The binder covers a patch where a helix, two strands and a run of loops meet. The patch mixes greasy and aromatic side chains with charged ones along the helix. It belongs to a nuclear transport factor 2 family protein from Chloroflexota, and the binder is a 63-residue minibinder. No structure or binding effect described here was measured; all of them are computational predictions.

Target sequence: MGSTSNEVTIGFLQRFADAWTDHDIDLLMTFMSDNPVFQLSSGPNIDGMKYSGYEDVKQGFKAVLDKFPNGKWVEASHFVAGDRGVSEWTFASTDNQGIESKVRGCDIFTFEHGKISVKNSFRKIII
Starting binder sequence: MSERIRELKKELRKYSDTEASLSRKVKEKGKDALDYFQWFNKVHAGLVTARLKRELAEAEAAQ

Modelled complex:
């Protein structure tokens, strides 16, 4: 019985999504490798805004949480294939006037040693 | 090396000006004054500014 500490599971990804909805920055960073990369769903380059390195990624994650203090990542489903994985979710947030909005999005992951080394984010655009 | 220092100074001015402009908007009008891209651009520009300051100091010390 038992997975090795180096295997990422669907449960790992669900706990990561739960940590996002709990806005727990310290817990979120425990899922990340020593030198991670976060690629935001928007930015000036083909890969969006890119945060590289543990501290920069932490600041990028914090920026998401600070921008959306009521943000939740819900209705998630996941799959894992070796050192790659996907989480697909609904991002729900409420603006300062109480109006809720939702958008579907996903993260494509690369894993190293049972941790997330790349979090590459995508979101649908609602126009 | 002097070309590298000139390039570093140019990039430093660009990113520090961006960060300062966006930070001033937040200070004056709150974080909701920035749209999605502007918000993350402020954070990114701050991180790049800090890195460029370190790189410039190292390059100048090596002259």
């Amino acid at each position: 019985m038992g997975s090795t500490s180096n295997e990422v599971t669907i449960g790992f990804l669900q706990r990561f999504a739960d940590a996002w909805t709990d806005h727990d920055i310290d817990l979120l960073m425990t899922f990340m490798s020593d030198n991670p990369v976060f690629q935001l769903s928007s930015g000036p380059n083909i890969d969006g805004m890119k945060y590289s390195g543990y501290e920069d990624v932490k600041q990028g994650f914090k920026a998401v949480l600070d921008k959306f203090p009521n943000g939740k990542w819900v209705e998630a489903s996941h799959f894992v294939a070796g050192d790659r994985g996907v989480s697909e979710w609904t991002f729900a947030s409420t603006d300062n006037q109480g109006i809720e909005s939702k958008v579907r999005g996903c993260d494509i992951f690369t894993f190293e040693h049972g941790k997330i080394s790349v979090k590459n984010s995508f979101r649908k655009i609602i126009i | 090396m002097s070309e590298r220092i000139r390039e570093l100074k140019k990039e430093l001015r660009k990113y520090s000006d961006t960060e300062a402009s966006l930070s001033r908007k937040v200070k004056e009008k709150g974080k909701d004054a920035l749209d999605y891209f502007q918000w993350f651009n402020k954070v990114h520009a701050g991180l790049v500014t800090a890195r460029l300051k370190r790189e410039l100091a190292e390059a100048e010390a090596a002259q």

On the target, Leu40 to Pro44 and Met49 lie in loops, Tyr51 on a strand, and Asp56 to Lys67 mostly along a helix. The binder meets them largely with its second helix. In the starting model, binder Tyr36, Phe37, Trp39, Phe40, Val43, His44 and Leu47 pack on this patch, while Lys31, Asp32 and Leu34 add hydrogen bonds from a loop. In each round, swaps are made on the parent sequence, the best design so far, and are kept only if the prediction improves.

### Round 1: Phe37Tyr + Phe40His

How do Phe37Tyr + Phe40His, both on the binder's second helix, change binding to the target?

Prediction: they boost binding strongly, and the pair becomes the new parent sequence. Tyr37 keeps the packing Phe37 had on target Gly43, Pro44 and Met49. His40 still packs on target Leu40, Ala63 and Val64, adds Met49 and Tyr51, and gains a side-chain hydrogen bond to Tyr51. Binder Tyr36 loses its hydrogen bond to target Ser41. A likely reason for the gain is that histidine can both pack and hydrogen-bond, which phenylalanine's side chain cannot, though the two swaps are not separated.

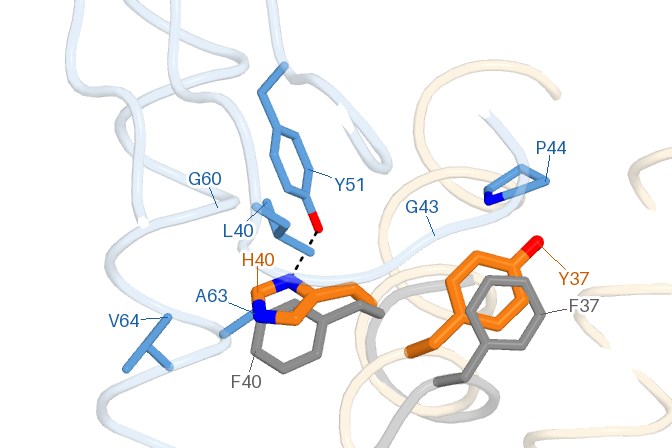
Phe37Tyr and Phe40His in close-up, with the old side chains in gray, the new ones in orange and target residues including Leu40, Pro44, Tyr51 and Ala63 in blue. Throughout, dashed lines are the polar contacts of just the one model drawn; the text counts only contacts that most of the models share.

### Round 2: Lys31Arg + Leu47Phe

True or false: the Lys31Arg + Leu47Phe variant and the parent sequence bind the target about equally?

Prediction: false; the variant binds far worse, so the parent sequence stays. In the loop, Arg31 keeps Lys31's hydrogen bonds to target Asp66 and Lys67 and also packs on Lys67. On the helix, Leu47 touches target Tyr51, Asp56 and Gln59, while Phe47 loses Tyr51. Binder Arg51 also loses its salt bridge with target Asp56. The loss of that charge pairing may contribute, but these changes look small for so large a drop.

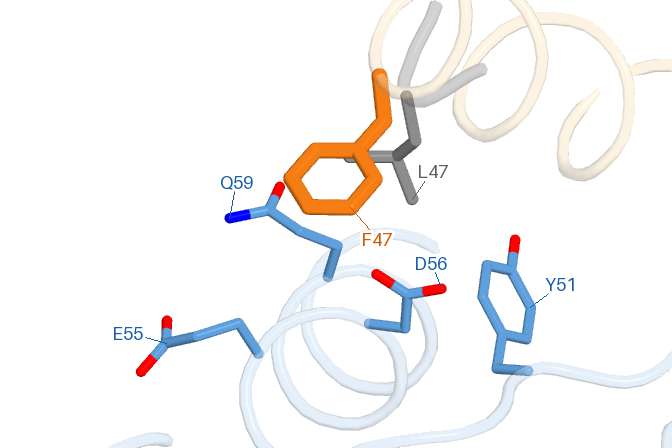
Leu47Phe in close-up beside target Tyr51, Glu55, Asp56 and Gln59.

### Round 3: Asn41Met + Leu47Phe

Does Asn41Met + Leu47Phe, on the second helix, make the binder–target association less stable?

Prediction: yes, much less stable, and the parent sequence is unchanged. Position 41 sits at the edge of the interface, where both Asn41 and Met41 only graze target Met49. Phe47 gives up Leu47's contact with target Tyr51 and picks up Glu55, keeping Asp56 and Gln59. The contacts are nearly as extensive as before, so they don't explain the size of the loss.

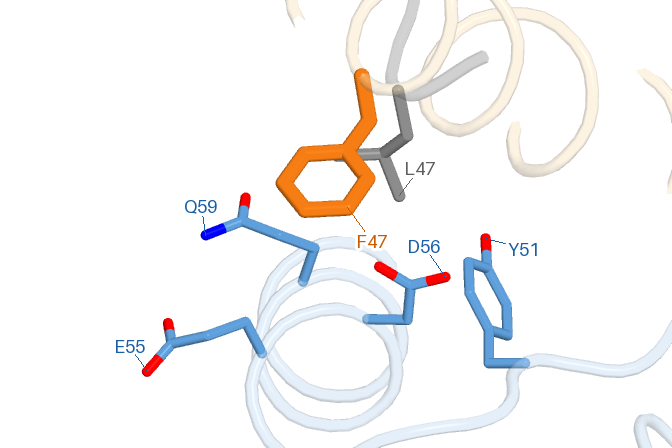
Leu47Phe, here combined with Asn41Met, shown with target Tyr51, Glu55, Asp56 and Gln59.

### Round 4: Lys10Arg + Lys31Arg

How do Lys10Arg, on the first helix, and Lys31Arg, in the loop, change binding to the target?

Prediction: they leave binding about as it is, and the parent sequence is kept. Residue 10 has no lasting contact with the target before or after. Lys31's side chain hydrogen-bonds to the backbone of target Asp66; Arg31 loses that bond but packs on target Lys67 and Pro69. The backbone hydrogen bond from residue 31 to Lys67 remains. Both swaps preserve positive charge, which fits the small effect.

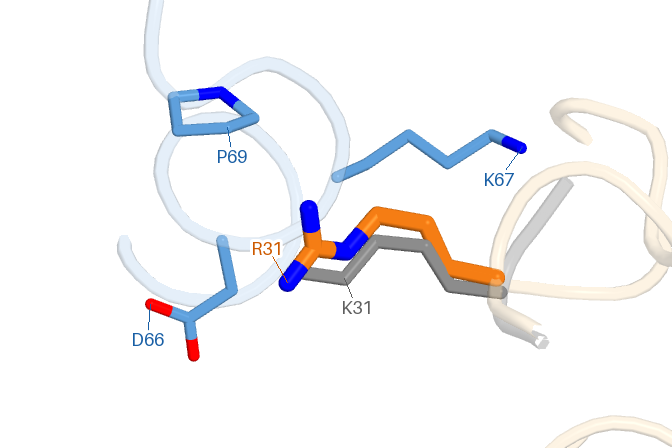
Lys31Arg in close-up with target Asp66, Lys67 and Pro69.

### Round 5: Asp32Asn + Tyr37Leu + Leu47Ile + Arg51Asp

True or false: the variant with Asp32Asn + Tyr37Leu + Leu47Ile + Arg51Asp binds the target about as well as the parent sequence?

Prediction: false; it binds far worse, and the parent sequence stands. The model finds no dependable placement for the variant, so its new contacts are unknown. At stake are a hydrogen bond from loop residue Asp32 to target Asn96, the packing of Tyr37 on Gly43, Pro44 and Met49, that of Leu47 on Tyr51, Asp56 and Gln59, and the Arg51 salt bridge with Asp56. Arg51Asp probably hurts, since it sets a negative charge near a negative target residue, but four swaps share the result.

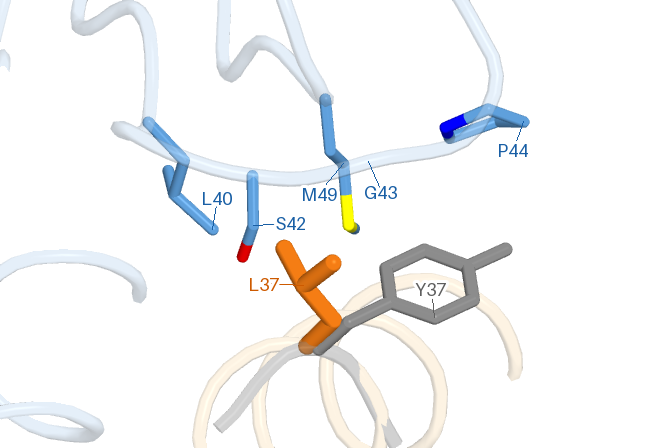
Tyr37Leu, with the variant laid onto the earlier design's pose, near target Leu40, Ser42, Gly43, Pro44 and Met49.

### Round 6: Val43Gly + Leu47Phe

Does Val43Gly + Leu47Phe, on the second helix, make the association with the target less stable?

Prediction: yes, far less stable; the parent sequence carries on. Val43 packs on target Ala63, and Leu47 on Tyr51, Asp56 and Gln59. The variant has no trustworthy pose to compare with these. Glycine has no side chain to pack with and tends to loosen a helix, which may matter here, but the round cannot divide the loss between the two positions.

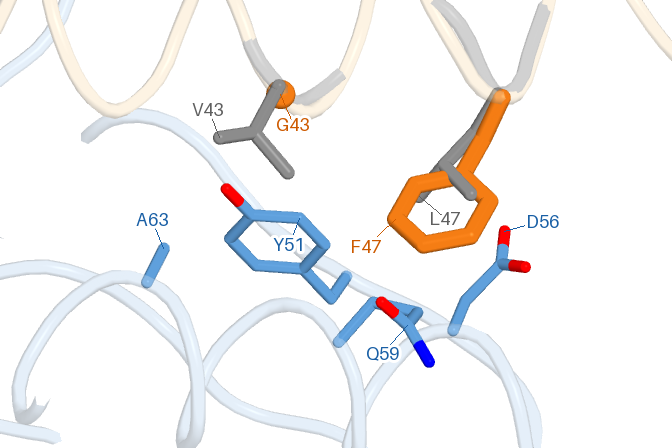
Val43Gly and Leu47Phe, laid onto the earlier design's pose, with target Tyr51, Asp56, Gln59 and Ala63.

### Round 7: Val26Ile + Asp32Lys + His44Gln + Glu60Leu

How do Val26Ile + Asp32Lys + His44Gln + Glu60Leu change binding to the target?

Prediction: together they erode binding badly, and the parent sequence remains. Val26 and Glu60, on the first and second helices, have no steady contact with the target. Loop residue Asp32 hydrogen-bonds to target Asn96, and His44, on the second helix, packs on Met49 and Tyr51. No reliable bound arrangement emerges for the variant. Losing the aromatic ring at 44 is one plausible cause, and reversing the charge at 32 is another.

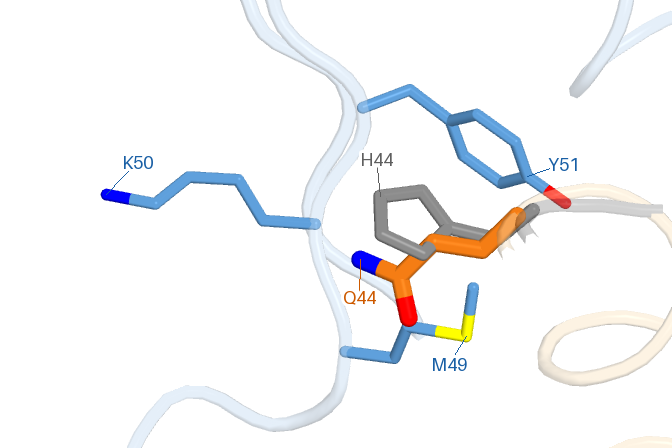
His44Gln, laid onto the earlier design's pose, beside target Met49, Lys50 and Tyr51.

### Round 8: Asp17Arg + Lys31Arg

True or false: the Asp17Arg + Lys31Arg variant and the parent sequence bind the target about equally?

Prediction: true, about equally, so the parent sequence is not replaced. Residue 17, on the first helix, has no steady contact with the target as either Asp or Arg. At loop position 31, arginine again trades the hydrogen bond to target Asp66 for packing on Lys67 and Pro69, while its backbone bond to Lys67 persists. The similar size and charge of lysine and arginine probably explain why little changes there.

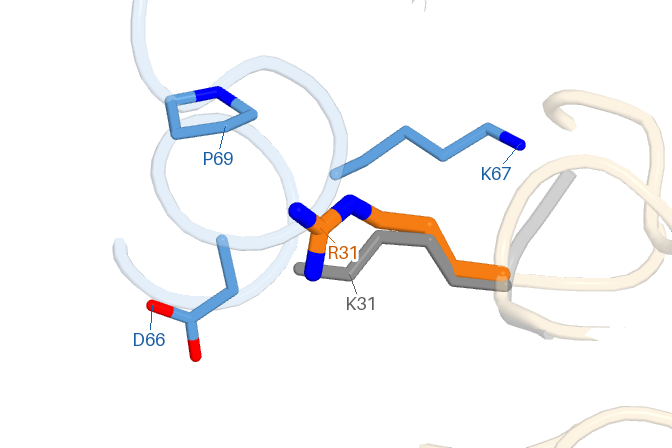
Lys31Arg, here combined with Asp17Arg, near target Asp66, Lys67 and Pro69.

### Round 9: Lys31Asp + Tyr36Trp + Trp39Arg + Val43Met

Does Lys31Asp + Tyr36Trp + Trp39Arg + Val43Met make the binder–target association less stable?

Prediction: yes, by a wide margin, and the parent sequence holds. Besides the Lys31 loop contacts, the swaps affect three helix residues. Tyr36 packs on target Leu40, Val64 and Phe68. Trp39 packs on Ala63, Asp66 and Lys67 and hydrogen-bonds to the backbone of Ala63. Val43 packs on Ala63. The variant's own contacts can't be read with any confidence. Replacing Trp39's broad aromatic surface with a charged chain is a likely part of the loss, though not a proven one.

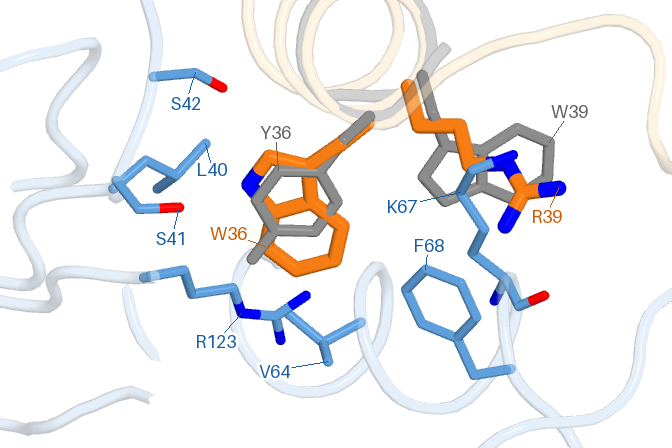
Tyr36Trp and Trp39Arg, laid onto the earlier design's pose, with target Leu40, Val64, Lys67, Phe68 and Arg123 among the residues drawn.

### Round 10: Tyr37Phe + His40Tyr

How do Tyr37Phe + His40Tyr, on the second helix, change binding to the target?

Prediction: they weaken it greatly, and the parent sequence stays in place. The binder settles in a different pose. Residue 37 moves from target Gly43, Pro44 and Met49 to Ala63, Lys67 and Phe68. His40 had a rich set of contacts, including packing on Leu40 and Ala63 and hydrogen bonds to Tyr51; Tyr40 only skims Ser42 and Ile125. Tyrosine is bulkier than histidine and may not fit the same space, but the pair is tested only together.

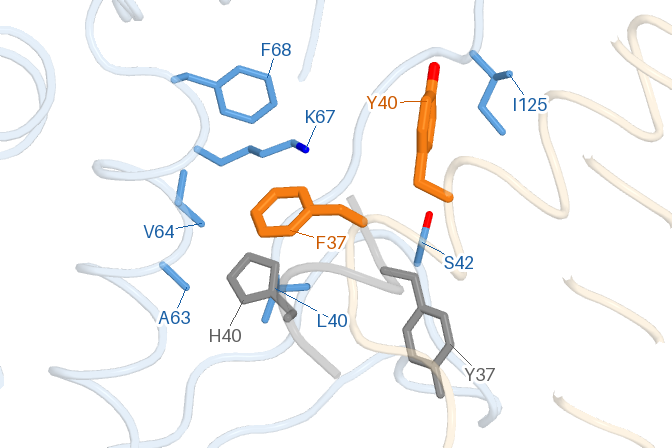
Tyr37Phe and His40Tyr in close-up, with target Leu40, Ser42, Ala63, Lys67, Phe68 and Ile125 among the residues drawn.

### Round 11: Asp32Glu + Leu47Pro

True or false: the Asp32Glu + Leu47Pro variant and the parent sequence bind the target about equally?

Prediction: false; the variant is far weaker, and the parent sequence is retained. In the loop, Glu32 packs on target Asn96 where Asp32 hydrogen-bonded to it. On the helix, Pro47 loses all of Leu47's steady contacts, and the neighboring Arg51 loses its salt bridge with target Asp56. Binder His44 gains a hydrogen bond to Asp56, which doesn't make up the difference. Proline commonly disrupts helices, so Leu47Pro is the likelier culprit.

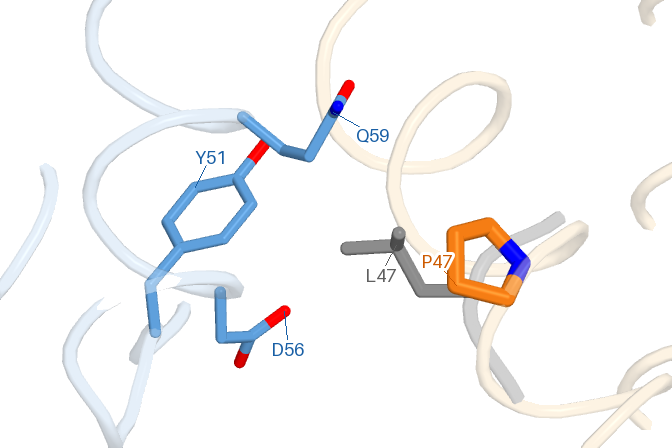
Leu47Pro in close-up with target Tyr51, Asp56 and Gln59.

### Round 12: Asn41Met + Val43Gly + His44Tyr + Leu47Phe

Does Asn41Met + Val43Gly + His44Tyr + Leu47Phe, all on the second helix, make the association less stable?

Prediction: no, it becomes clearly more stable, and this variant is the new parent sequence. Met41 now packs on target Met49. Tyr44 keeps His44's packing on Met49 and Tyr51, then adds both packing and a hydrogen bond to Asp56. Phe47 packs on Glu55, Asp56 and Gln59. In exchange, Gly43 drops Val43's contact with Ala63, and loop residues Lys31 and Leu34 lose hydrogen bonds. Tyr44's added polar contact may help offset these losses. Met41, Gly43 and Phe47 all appeared in weaker variants earlier, so their value seems to depend on the combination.

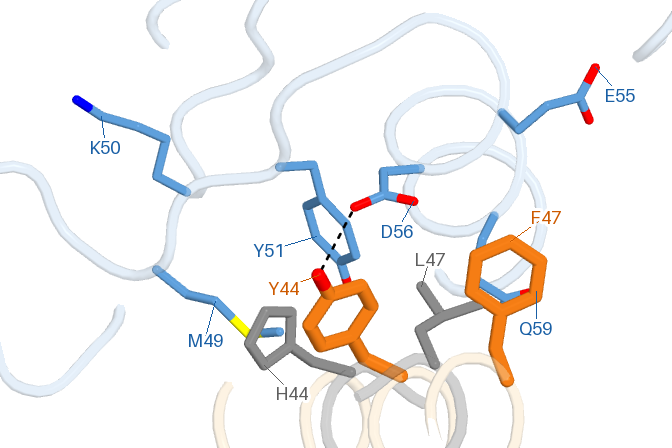
His44Tyr and Leu47Phe in close-up with target Met49, Tyr51, Glu55, Asp56 and Gln59 among the residues drawn.

### Round 13: His40Glu + Phe47Leu

How do His40Glu + Phe47Leu, on the second helix, change binding to the target?

Prediction: they cut binding severely, leaving the parent sequence unchanged. The pose shifts again. His40's packing around target Leu40, Tyr51 and Ala63, and its hydrogen bond to Tyr51, give way to Glu40 packing on Ser42 and forming a salt bridge with Arg123. Leu47 lands on Ile125 and Ile127 instead of Glu55, Asp56 and Gln59. Glutamate lacks histidine's aromatic ring, so one new salt bridge may be poor compensation.

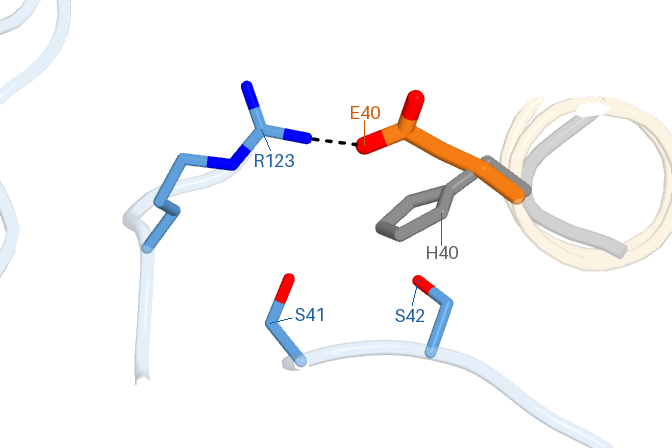
His40Glu, with the old binder laid onto the new pose, near target Ser41, Ser42 and Arg123.

### Round 14: Tyr36Gln + Tyr44Glu

True or false: the Tyr36Gln + Tyr44Glu variant and the parent sequence bind the target about equally?

Prediction: false; the variant binds far worse, and the parent sequence is kept. On the second helix, Tyr36 packs on target Leu40, Lys67 and Phe68, while Tyr44 packs on Met49, Tyr51 and Asp56 and hydrogen-bonds to Asp56. With the swaps, the binder's position is too uncertain to interpret. Both lose an aromatic ring, and Glu44 would bring negative charge toward Asp56, a probable source of repulsion.

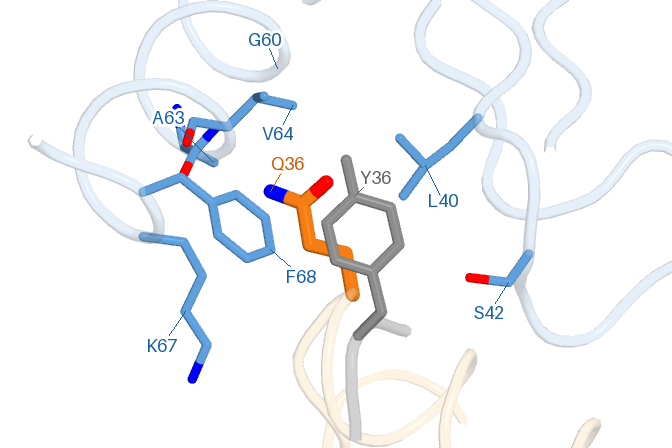
Tyr36Gln in close-up with target Leu40, Val64, Lys67 and Phe68 among the residues drawn.

### Round 15: Leu34Asp + Tyr36His + Tyr37Asp + Tyr44Arg

Does Leu34Asp + Tyr36His + Tyr37Asp + Tyr44Arg make the binder–target association less stable?

Prediction: yes, drastically so, and the parent sequence survives. Loop residue Leu34 makes only slight contact with target Lys67, so the larger stakes are the three helix tyrosines. Tyr36 and Tyr44 have the contacts described in the previous round, and Tyr37 packs on Ser42, Gly43, Pro44 and Met49. The variant yields no pose worth reading in detail. Tyr37Asp puts a small charged group where an aromatic ring packed, a plausible contributor among four.

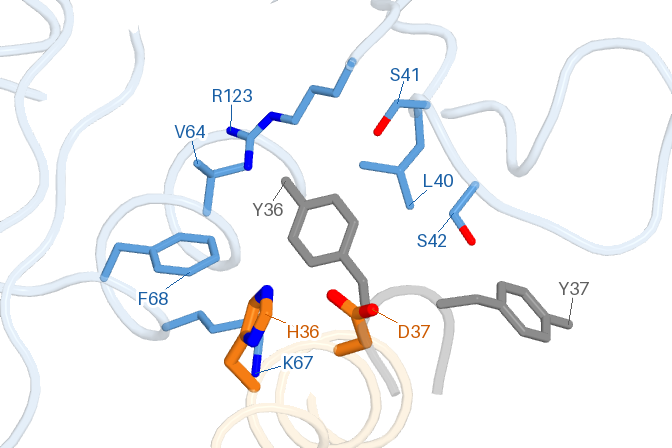
Tyr36His and Tyr37Asp, laid onto the earlier design's pose, with target Leu40, Ser42, Lys67 and Phe68 among the residues drawn.

### Round 16: Leu34Phe + Met41Arg + Tyr44Phe + Arg51Phe

How do Leu34Phe + Met41Arg + Tyr44Phe + Arg51Phe change binding to the target?

Prediction: they undermine it heavily, so the parent sequence is still the one from Round 12. Leu34 lies in the loop and the others on the second helix. Met41 packs on target Met49, Tyr44 packs nearby and hydrogen-bonds to Asp56, and Arg51 forms a salt bridge with Asp56. The new contacts remain unresolved. Phenylalanine's side chain can supply neither the hydrogen bond at 44 nor the charge at 51, which may explain part of the loss.

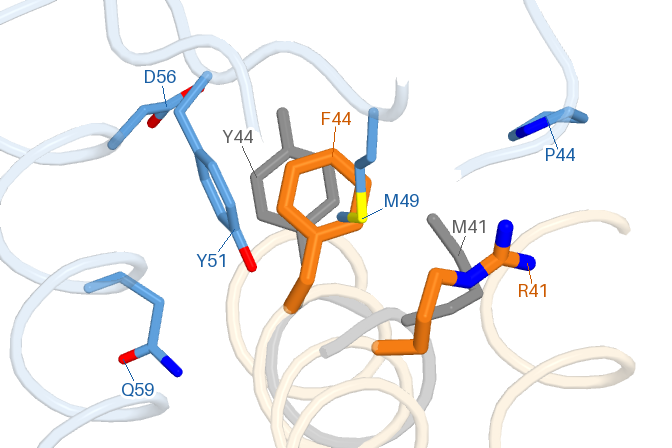
Met41Arg and Tyr44Phe, laid onto the earlier design's pose, with target Pro44, Met49, Tyr51, Asp56 and Gln59.

### The best design and what the target wants

The best design is the Round 12 variant, which carries Phe37Tyr, Phe40His, Asn41Met, Val43Gly, His44Tyr and Leu47Phe relative to the start. It is predicted to bind far better than the starting sequence.

Final binder sequence: MSERIRELKKELRKYSDTEASLSRKVKEKGKDALDYYQWHMKGYAGFVTARLKRELAEAEAAQ

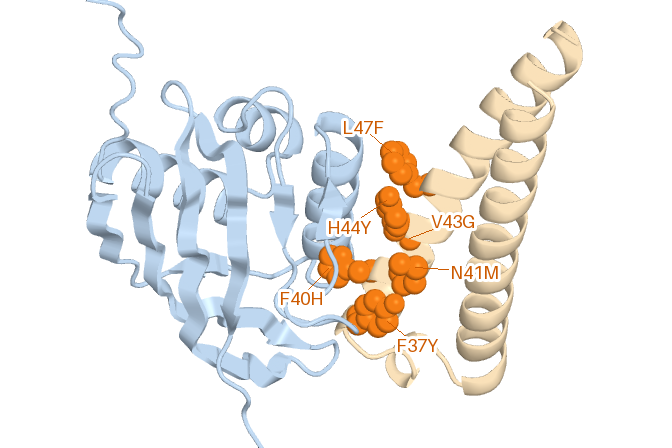
The whole final complex, with the target in pale blue, the binder in pale orange and the side chains that differ from the start as orange spheres.

The predictions favor a second helix that presents aromatic residues to this patch, with polar groups where the target can pair with them. Tyr36 covers target Leu40, Lys67 and Phe68; Tyr37 covers the Ser42 to Pro44 loop and Met49; Trp39 covers Ala63, Asp66 and Lys67. Every replacement tried at these positions in the improved designs came with a large predicted loss, always alongside other swaps.

Position 40 seems to want a side chain that packs and also hydrogen-bonds to target Tyr51. Histidine does both, while the tyrosine and glutamate variants shift the pose. Position 44 favors an aromatic ring with a polar group, and tyrosine reaches target Asp56. Arg51 suits the same aspartate through its opposite charge.

Some positions depend on their surroundings. Phe47 belongs to the best design but also to three much weaker ones, and Met41 and Gly43 likewise need the right partners. At loop position 31, lysine and arginine look interchangeable when the other swap lies away from the interface.

What the predictions advise against is added negative charge near target Asp56, proline within the helix at 47, and the loss of several aromatic contacts at once. Because most swaps were tested in groups, these are leanings rather than rules for single residues.